User: An aspartate sits in a loop of this Streptomyces PASTA domain-containing protein, a charged residue beside a largely nonpolar stretch. How does my nanobody meet it?

Target: MSWLGPSTADEVTVPDVVGLIVTEARKVAWEAGVVIAASDPDGPPVGALTWPGVWVVTAQSPAPGSRMRRLGSLVIEFREVQVPDGTPPAP

Starting nanobody: QVQLVESGGGLVQAEGSLRLSCLVSGDIFPYGLMGWYRQAPGKQREFVARIDFDGDTLYADSVRGRFTISKDNSKKTLYLQMGSLQPEDTAVYYCRLNLYYSYWGQGTQVTVSS

Structure prediction before any mutation:
């Protein structure tokens, strides 16, 4: 296999995505070499479960700072947050 | 607008210590999850430590027992006390705040000579 994602290491350090909106969490996870996933592997993907609306990551597994396989699944829990016009808060 | 400014980096011998500081400007301190990341040459940026608004801490396996994260809300400052430093700790260290989005500092260089 000649290319496996943005990281080429066999293992990566799990990022901390708790507190981020899910769209941001997915970017952070990808940059660290892992893929955000929902808990049910046979269910809808995270993108489908967290649309429409604004969703915030409330928990993750494995914990930040642990080691995991590159391109492995970082499983998150999330909840919808209420925003005035359905737009995420500005950074 | 949120700005995070790190300081306290430098050159240190193996087994030495440093304390990093991160000053947060803006009104969102201490409402987010705050932490430290690091990036060594040729590697992806990686998680080091987090402290939440309740003061609960979490550390990467590679630094647990050697590094201590803390904050001083009155000074709007996040700290990382780094002890027992090894050459593999050499990196640019970044302050980070998670509050819906990631907010990053500019980084401070830590170099550990053997």
């Amino acid at each position: 296999m000649s290319w496996l994602g943005p990281s080429t290491a066999d293992e990566v350090t799990v990022p901390d995505v708790v507190g981020l909106i899910v769209t941001e969490a997915r970017k952070v996870a990808w940059e660290a070499g892992v893929v955000i996933a929902a808990s049910d592997p046979d269910g809808p993907p995270v993108g489908a479960l967290t649309w429409p609306g604004v969703w915030v990551v409330t928990a993750q597994s494995p914990a930040p700072g642990s080691r995991m396989r590159r391109l492995g699944s970082l499983v998150i829990e999330f909840r919808e947050v209420q925003v005035p016009d359905g737009t995420p808060p500005a950074p | 607008q949120v700005q995070l400014v790190e300081s306290g980096g430098g050159l240190v011998q193996a087994e030495g210590s440093l304390r990093l500081s991160c000053l947060v400007s803006g009104d969102i301190f201490p409402y987010g999850l705050m932490g430290w990341y690091r990036q060594a040459p040729g590697k992806q940026r990686e998680f080091v430590a987090r402290i939440d608004f309740d003061g609960d801490t979490l550390y990467a396996d590679s630094v647990r027992g050697r590094f201590t994260i803390s904050k001083d809300n009155s000074k709007k400052t996040l700290y990382l006390q780094m002890g027992s430093l090894q050459p593999e700790d050499t990196a640019v260290y970044y302050c980070r705040l998670n509050l819906y989005y990631s907010y990053w500092g500019q980084g401070t260089q830590v170099t550990v000579s053997s």

Advisor: That is the target's Asp16, which forms a salt bridge with the binder's Arg50. The binder's CDR3 loop follows the neighbouring stretch, hydrogen bonding to its backbone through Asn98 and Tyr100. All structures and changes in binding here come from computation, not measurement. Numbering runs sequentially along each chain rather than by an antibody scheme.

User: Rate Leu58 to Met with Asn98 to Leu as a change to the binder.

Advisor: Harmful, by prediction. Leu58 rests against target Pro64, and Asn98 hydrogen bonds to the backbone of target Asp16 and Val18. The mutant has no reliable placement. Leucine may fit poorly against that polar backbone, but either edit could be responsible.

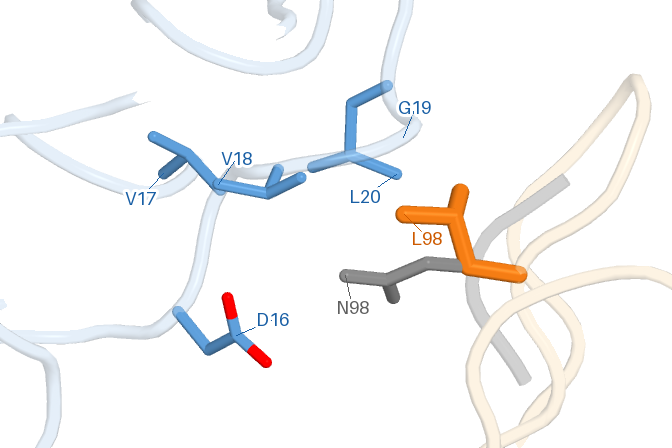
Asn98 to Leu, overlaid on the earlier pose near target Asp16 and Val18, with the old side chain gray, the new orange and target residues blue. Only one of the repeated predictions is pictured each time, with dashes for its possible hydrogen bonds; a bond that most other predictions lack is treated as absent in the text.

User: Does Tyr31 to Asp with Leu99 to Phe strengthen or weaken the complex?

Advisor: It strengthens the modelled complex, and both edits carry forward. Position 31 has no lasting target contact either way, and position 99 still only grazes target Gly19. Binder Tyr100 gains target Pro88, while Tyr101 loses its hydrogen bond to target Pro89. These shifts don't clearly explain the gain.

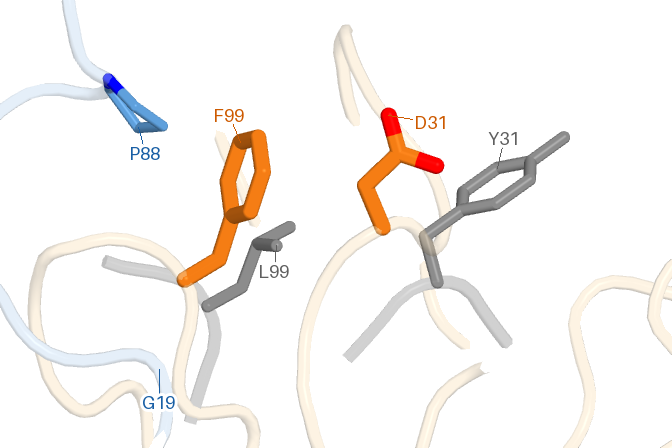
Leu99 to Phe and Tyr31 to Asp, with target Gly19 and Pro88.

User: Judge the Asn98 to Ser mutant: does binding drop?

Advisor: No, predicted binding holds steady, and Asn98 stays. Serine gives up the backbone hydrogen bonds and only brushes target Val18, Gly19 and Leu20. Those bonds seem dispensable when the replacement is small and polar.

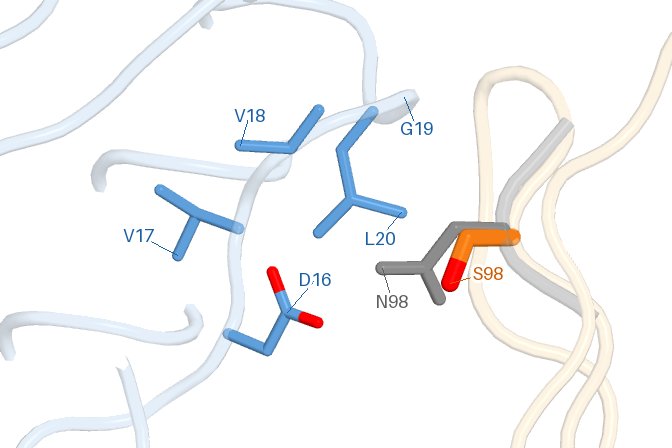
Asn98 to Ser beside target Asp16 through Leu20.

User: Is the Leu33 to Ala mutant a stronger binder than the running best?

Advisor: Yes, it is predicted to be much stronger and becomes the running best. Alanine in this CDR1 position still touches target Val18, and binder Arg50 now reaches that valine too. The smaller side chain probably lets the surfaces settle closer together.

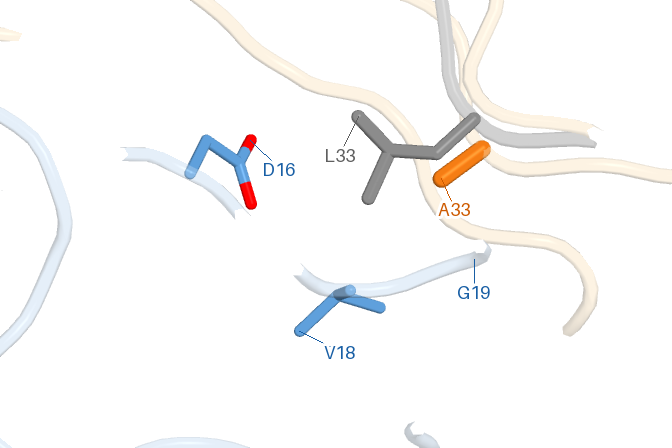
Leu33 to Ala beside target Asp16, Val18 and Gly19.

User: How do you rate Ala33 to Trp with Tyr100 to Leu?

Advisor: Very harmful, the prediction says. Tryptophan spreads from target Val18 onto Gly19 and Val56. Leucine keeps the main-chain hydrogen bonds to target Gly19 and Ile21, but loses tyrosine's contacts with Val56, Val81, Thr87 and Pro88. Crowding at 33 and lost packing at 100 could both contribute.

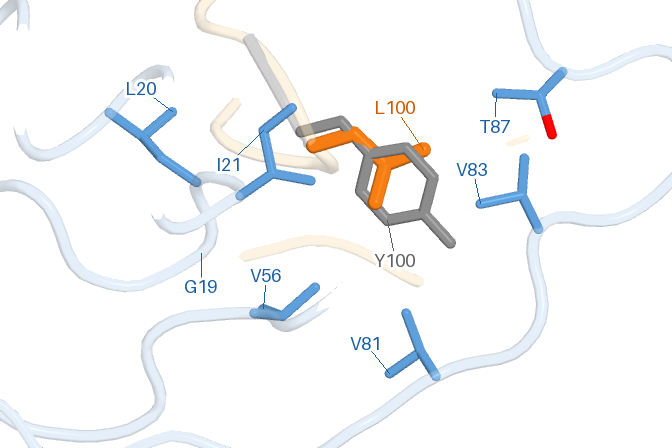
Tyr100 to Leu among target Ile21, Val56, Val81 and Val83.

User: Does Arg96 to Lys with Tyr100 to Thr strengthen or weaken the complex?

Advisor: It is expected to weaken it greatly. Lysine preserves arginine's hydrogen bond to the backbone of target Asp16. Threonine keeps the main-chain pairing but covers only target Ile21 and Thr87. Losing the ring's reach across the valines is the likelier cause, though the edits aren't separated.

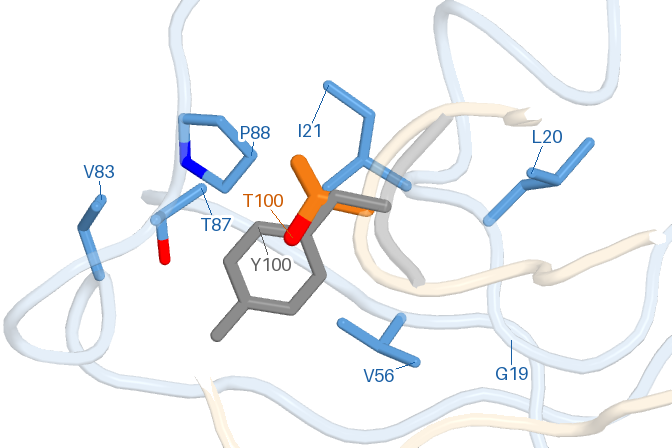
Tyr100 to Thr among target Ile21, Val56, Val83 and Thr87.

User: Judge Phe99 to Tyr: does binding fall?

Advisor: No, computed binding is about level, so Phe99 remains. In the running best its ring now lies against target Pro88, and tyrosine's does the same. The added hydroxyl appears to offer nothing.

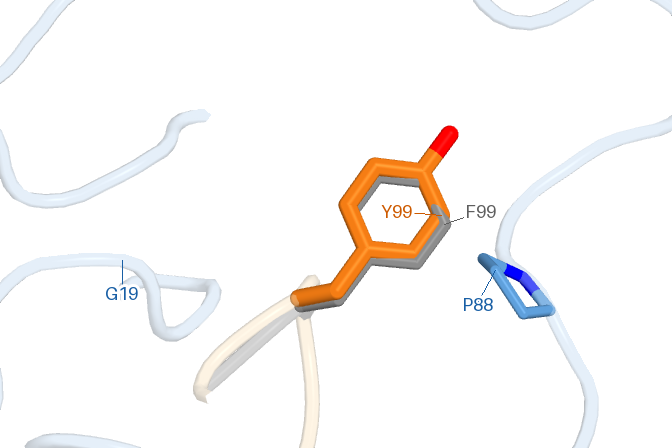
Phe99 to Tyr near target Gly19 and Pro88.

User: Is Ala33 to Phe with Tyr103 to Arg stronger than the running best?

Advisor: No, it is predicted to be weaker. Phenylalanine touches target Gly19 as well as Val18. Tyr103 hydrogen bonds to the backbone of target Pro89 and lies against Pro91, whereas arginine bonds to the backbone of Ala90 and Pro91. Either bulk at 33 or the lost contact between ring and proline could be the cost.

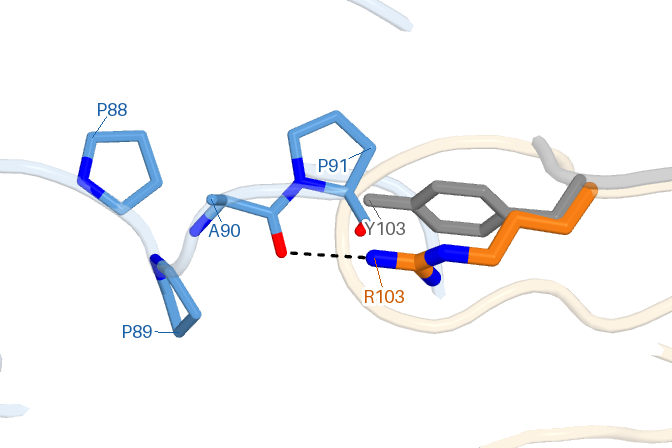
Tyr103 to Arg beside target Pro88 through Pro91.

User: Rate Asn98 to Leu with Ser102 to Asn.

Advisor: Severely harmful, by prediction. Asn98 fits against the target's loop backbone, while Ser102 only skims target Leu20 and Pro91. The mutant can't be placed with confidence. Suspicion again falls on leucine at 98, though again it has a companion edit.

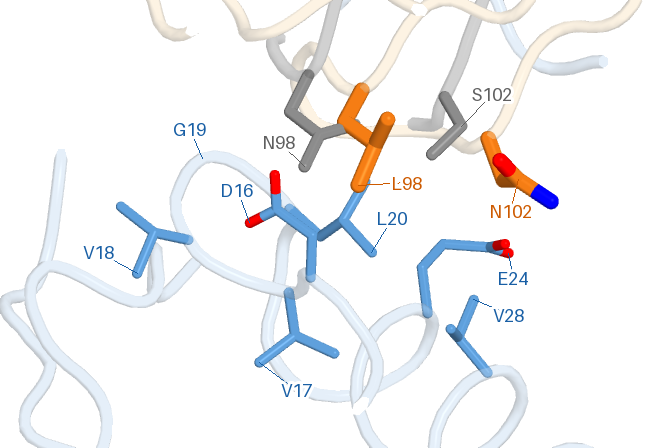
Asn98 to Leu and Ser102 to Asn near target Asp16, Val18, Leu20 and Glu24.

User: Does Ser102 to Tyr strengthen or weaken the complex?

Advisor: Neither, as modelled, so it isn't adopted. Tyrosine exchanges serine's faint touches on target Leu20 and Pro91 for packing against Val28. A new contact need not bring a net gain.

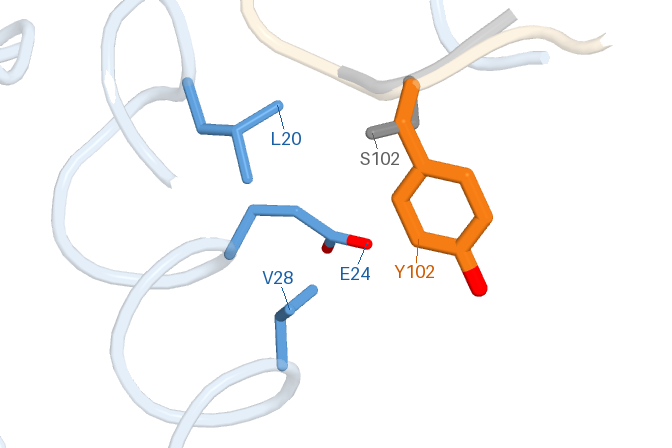
Ser102 to Tyr near target Leu20, Glu24 and Val28.

User: Judge Arg50 to Leu with Tyr100 to Arg: does binding drop?

Advisor: Yes, predicted binding drops steeply, and no dependable arrangement emerges. Leucine cannot replace Arg50's salt bridge to target Asp16, and arginine at 100 would bring charge to the target's isoleucine and valine patch. Either mismatch might suffice.

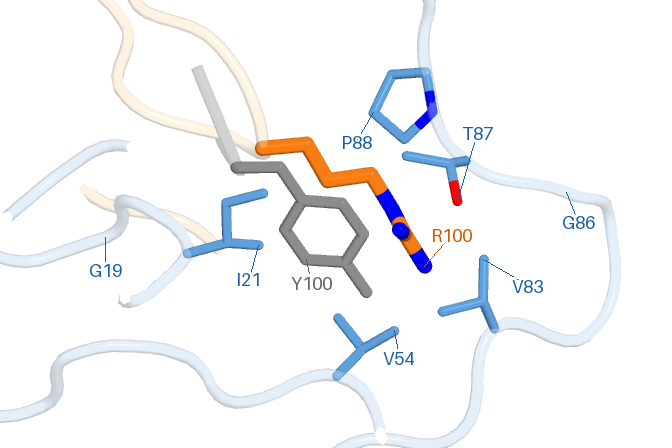
Tyr100 to Arg, overlaid on the earlier pose near target Ile21, Val83 and Thr87.

User: Is Arg50 to Ile with Phe99 to Leu stronger than the running best?

Advisor: No, it is computed to be far weaker. Arg50 engages target Asp16 and Val18, and Phe99 meets target Pro88, but the mutant's contacts are uncertain. Isoleucine would leave the aspartate without its charged partner, a plausible cause that this pair can't isolate.

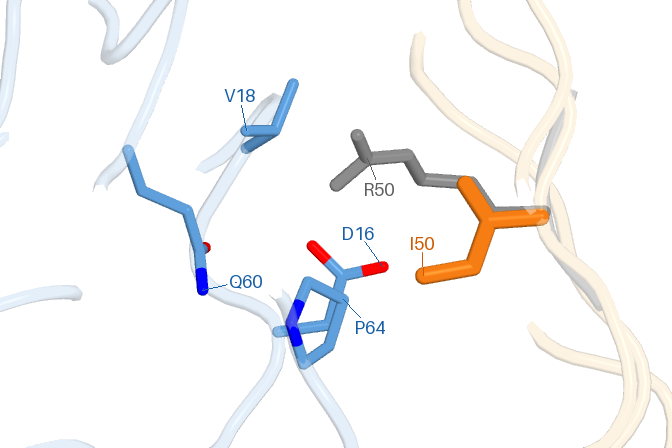
Arg50 to Ile, overlaid on the earlier pose near target Asp16, Val18 and Pro64.

User: Rate Arg50 to Glu with Phe53 to Thr.

Advisor: Very harmful, according to the prediction, with no trustworthy pose. Glutamate would face target Asp16 with a like charge, presumably turning attraction into repulsion. Removing Phe53's ring from target Thr58 may add to the damage.

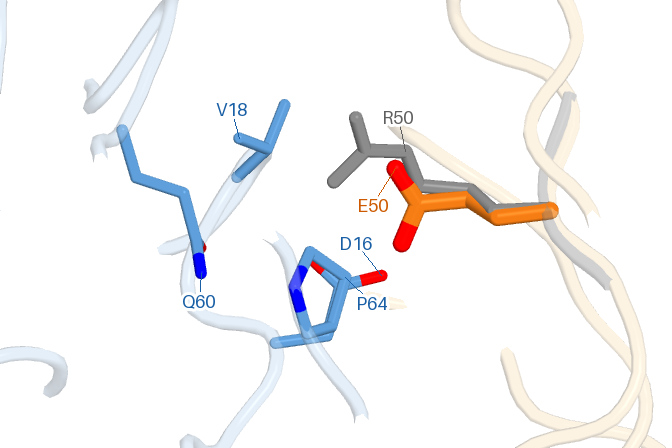
Arg50 to Glu, overlaid on the earlier pose near target Asp16, Val18 and Gln60.

User: Does Asn98 to Trp with Tyr100 to Phe strengthen or weaken the complex?

Advisor: It sharply weakens the modelled complex, leaving the new contacts unresolved. Tryptophan is probably too large for Asn98's place against target Gly19 and Leu20. Phenylalanine retains the ring at 100, but any cost of losing the hydroxyl can't be read separately.

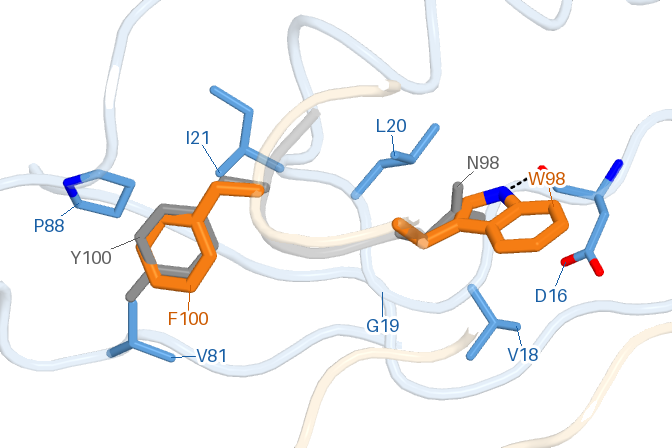
Tyr100 to Phe and Asn98 to Trp near target Asp16, Leu20, Ile21 and Val81.

User: Judge Asp54 to Asn with Ser102 to Gly: does binding drop?

Advisor: No, predicted binding climbs, and both edits join the running best. Position 54 has no persistent target contact before or after, and glycine brushes target Leu20 and Pro91 as serine does. Binder Arg96 even loses its hydrogen bond to target Asp16, so the contacts leave this gain unexplained.

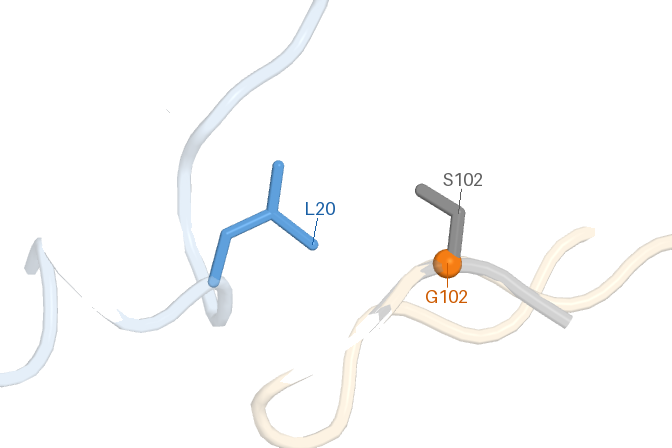
Ser102 to Gly beside target Leu20.

User: Is Tyr100 to Ser with Tyr101 to Leu stronger than the running best?

Advisor: No, it is expected to be much weaker. Tyr100 covers the target's nonpolar patch, and Tyr101 lies against target Ile21, Glu24, Ala90 and Pro91. The mutant finds no convincing fit, perhaps because smaller side chains can't replace those broad rings.

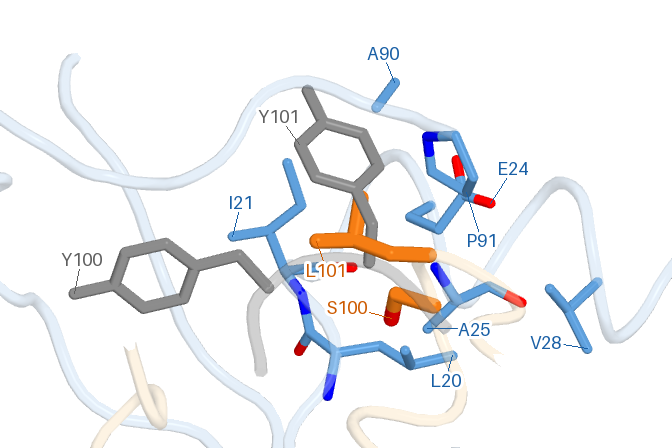
Tyr100 to Ser and Tyr101 to Leu, overlaid on the earlier pose near target Ile21, Glu24 and Pro91.

User: Rate Asp52 to Thr with Thr57 to Ile.

Advisor: Neutral, by prediction, and neither is kept. Neither original residue steadily touches the target; Thr52 just reaches target Val18, and Ile57 stays clear. Binder Leu58 gains target Ala63, while Arg50 and Phe53 slip off target Val18 and Thr58 respectively. These changes may cancel.

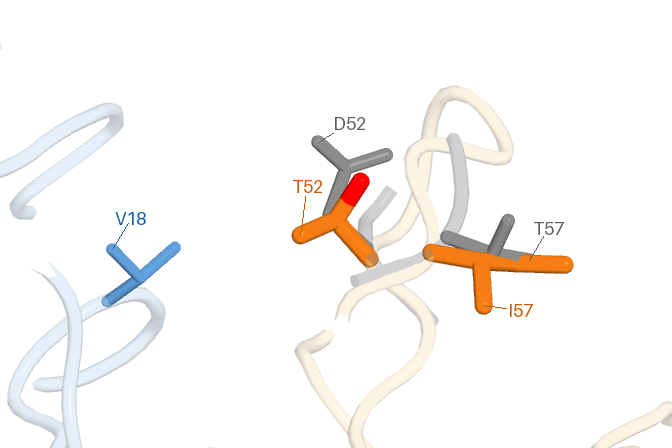
Asp52 to Thr and Thr57 to Ile, with target Val18.

User: Does Phe99 to Leu with Gly102 to Ser strengthen or weaken the complex?

Advisor: It does neither in the model, so the running best stands. Leucine leaves target Pro88 and grazes Gly19, serine keeps glycine's light contacts, and binder Arg96 regains its bond to target Asp16. Both edits restore starting residues, which cautions against crediting Phe99 or Gly102 for the earlier gains.

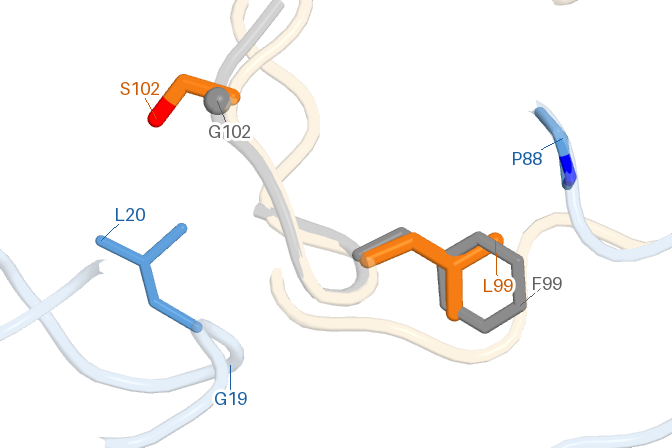
Phe99 to Leu and Gly102 to Ser near target Gly19, Leu20 and Pro88.

User: Judge Asn98 to Tyr with Phe99 to Asn: does binding drop?

Advisor: Yes, computed binding falls heavily, with no reliable placement. Tyrosine may crowd the target backbone where Asn98 nestles, in keeping with the other bulky replacements there. Losing Phe99's ring from target Pro88 could also contribute.

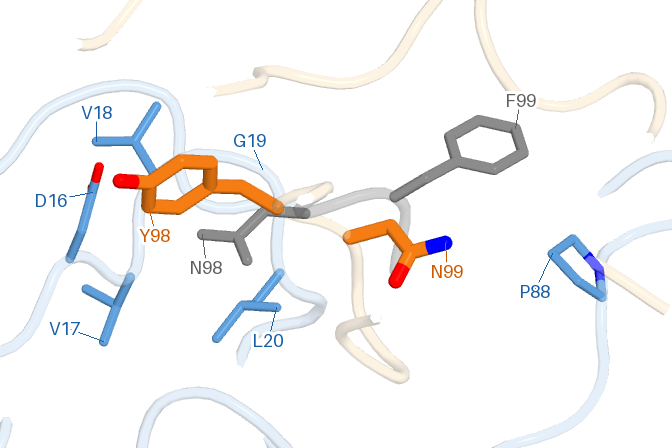
Asn98 to Tyr and Phe99 to Asn, overlaid on the earlier pose near target Asp16, Val18 and Pro88.

User: Which design is best overall?

Advisor: The one carrying Tyr31 to Asp, Leu33 to Ala, Asp54 to Asn, Leu99 to Phe and Ser102 to Gly. It is predicted to bind far better than the start, with a confidently modelled interface.

Final nanobody: QVQLVESGGGLVQAEGSLRLSCLVSGDIFPDGAMGWYRQAPGKQREFVARIDFNGDTLYADSVRGRFTISKDNSKKTLYLQMGSLQPEDTAVYYCRLNFYYGYWGQGTQVTVSS

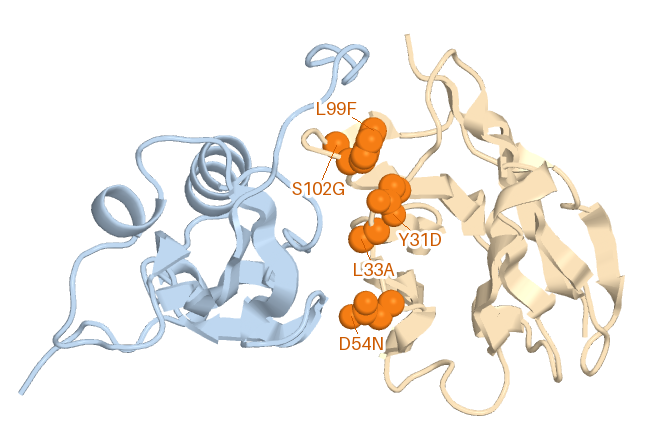
The whole final complex, with the target pale blue, the binder pale orange and side chains that differ from the start as orange spheres.

User: What does this target want from a binder?

Advisor: The predictions favor arginine at binder position 50, pairing with target Asp16, and a small side chain at 33, against target Val18. Alanine there is the only gain traced to a single edit. Position 98 suits a compact polar residue, asparagine or serine, beside the target's loop backbone.

They also favor tyrosine at 100, whose main chain pairs with target Gly19 and Ile21 while its ring covers Ile21, Val56, Val81 and Val83. Binder Tyr101 and Tyr103 extend the aromatic packing to the target's proline-rich tail. Positions 99 and 102 are more forgiving, accepting phenylalanine, tyrosine or leucine at the first and glycine, serine or tyrosine at the second.

The predictions argue against nonpolar or acidic residues at 50, bulk at 33 or 98, and smaller or charged replacements for Tyr100, though these warnings rest mostly on paired edits.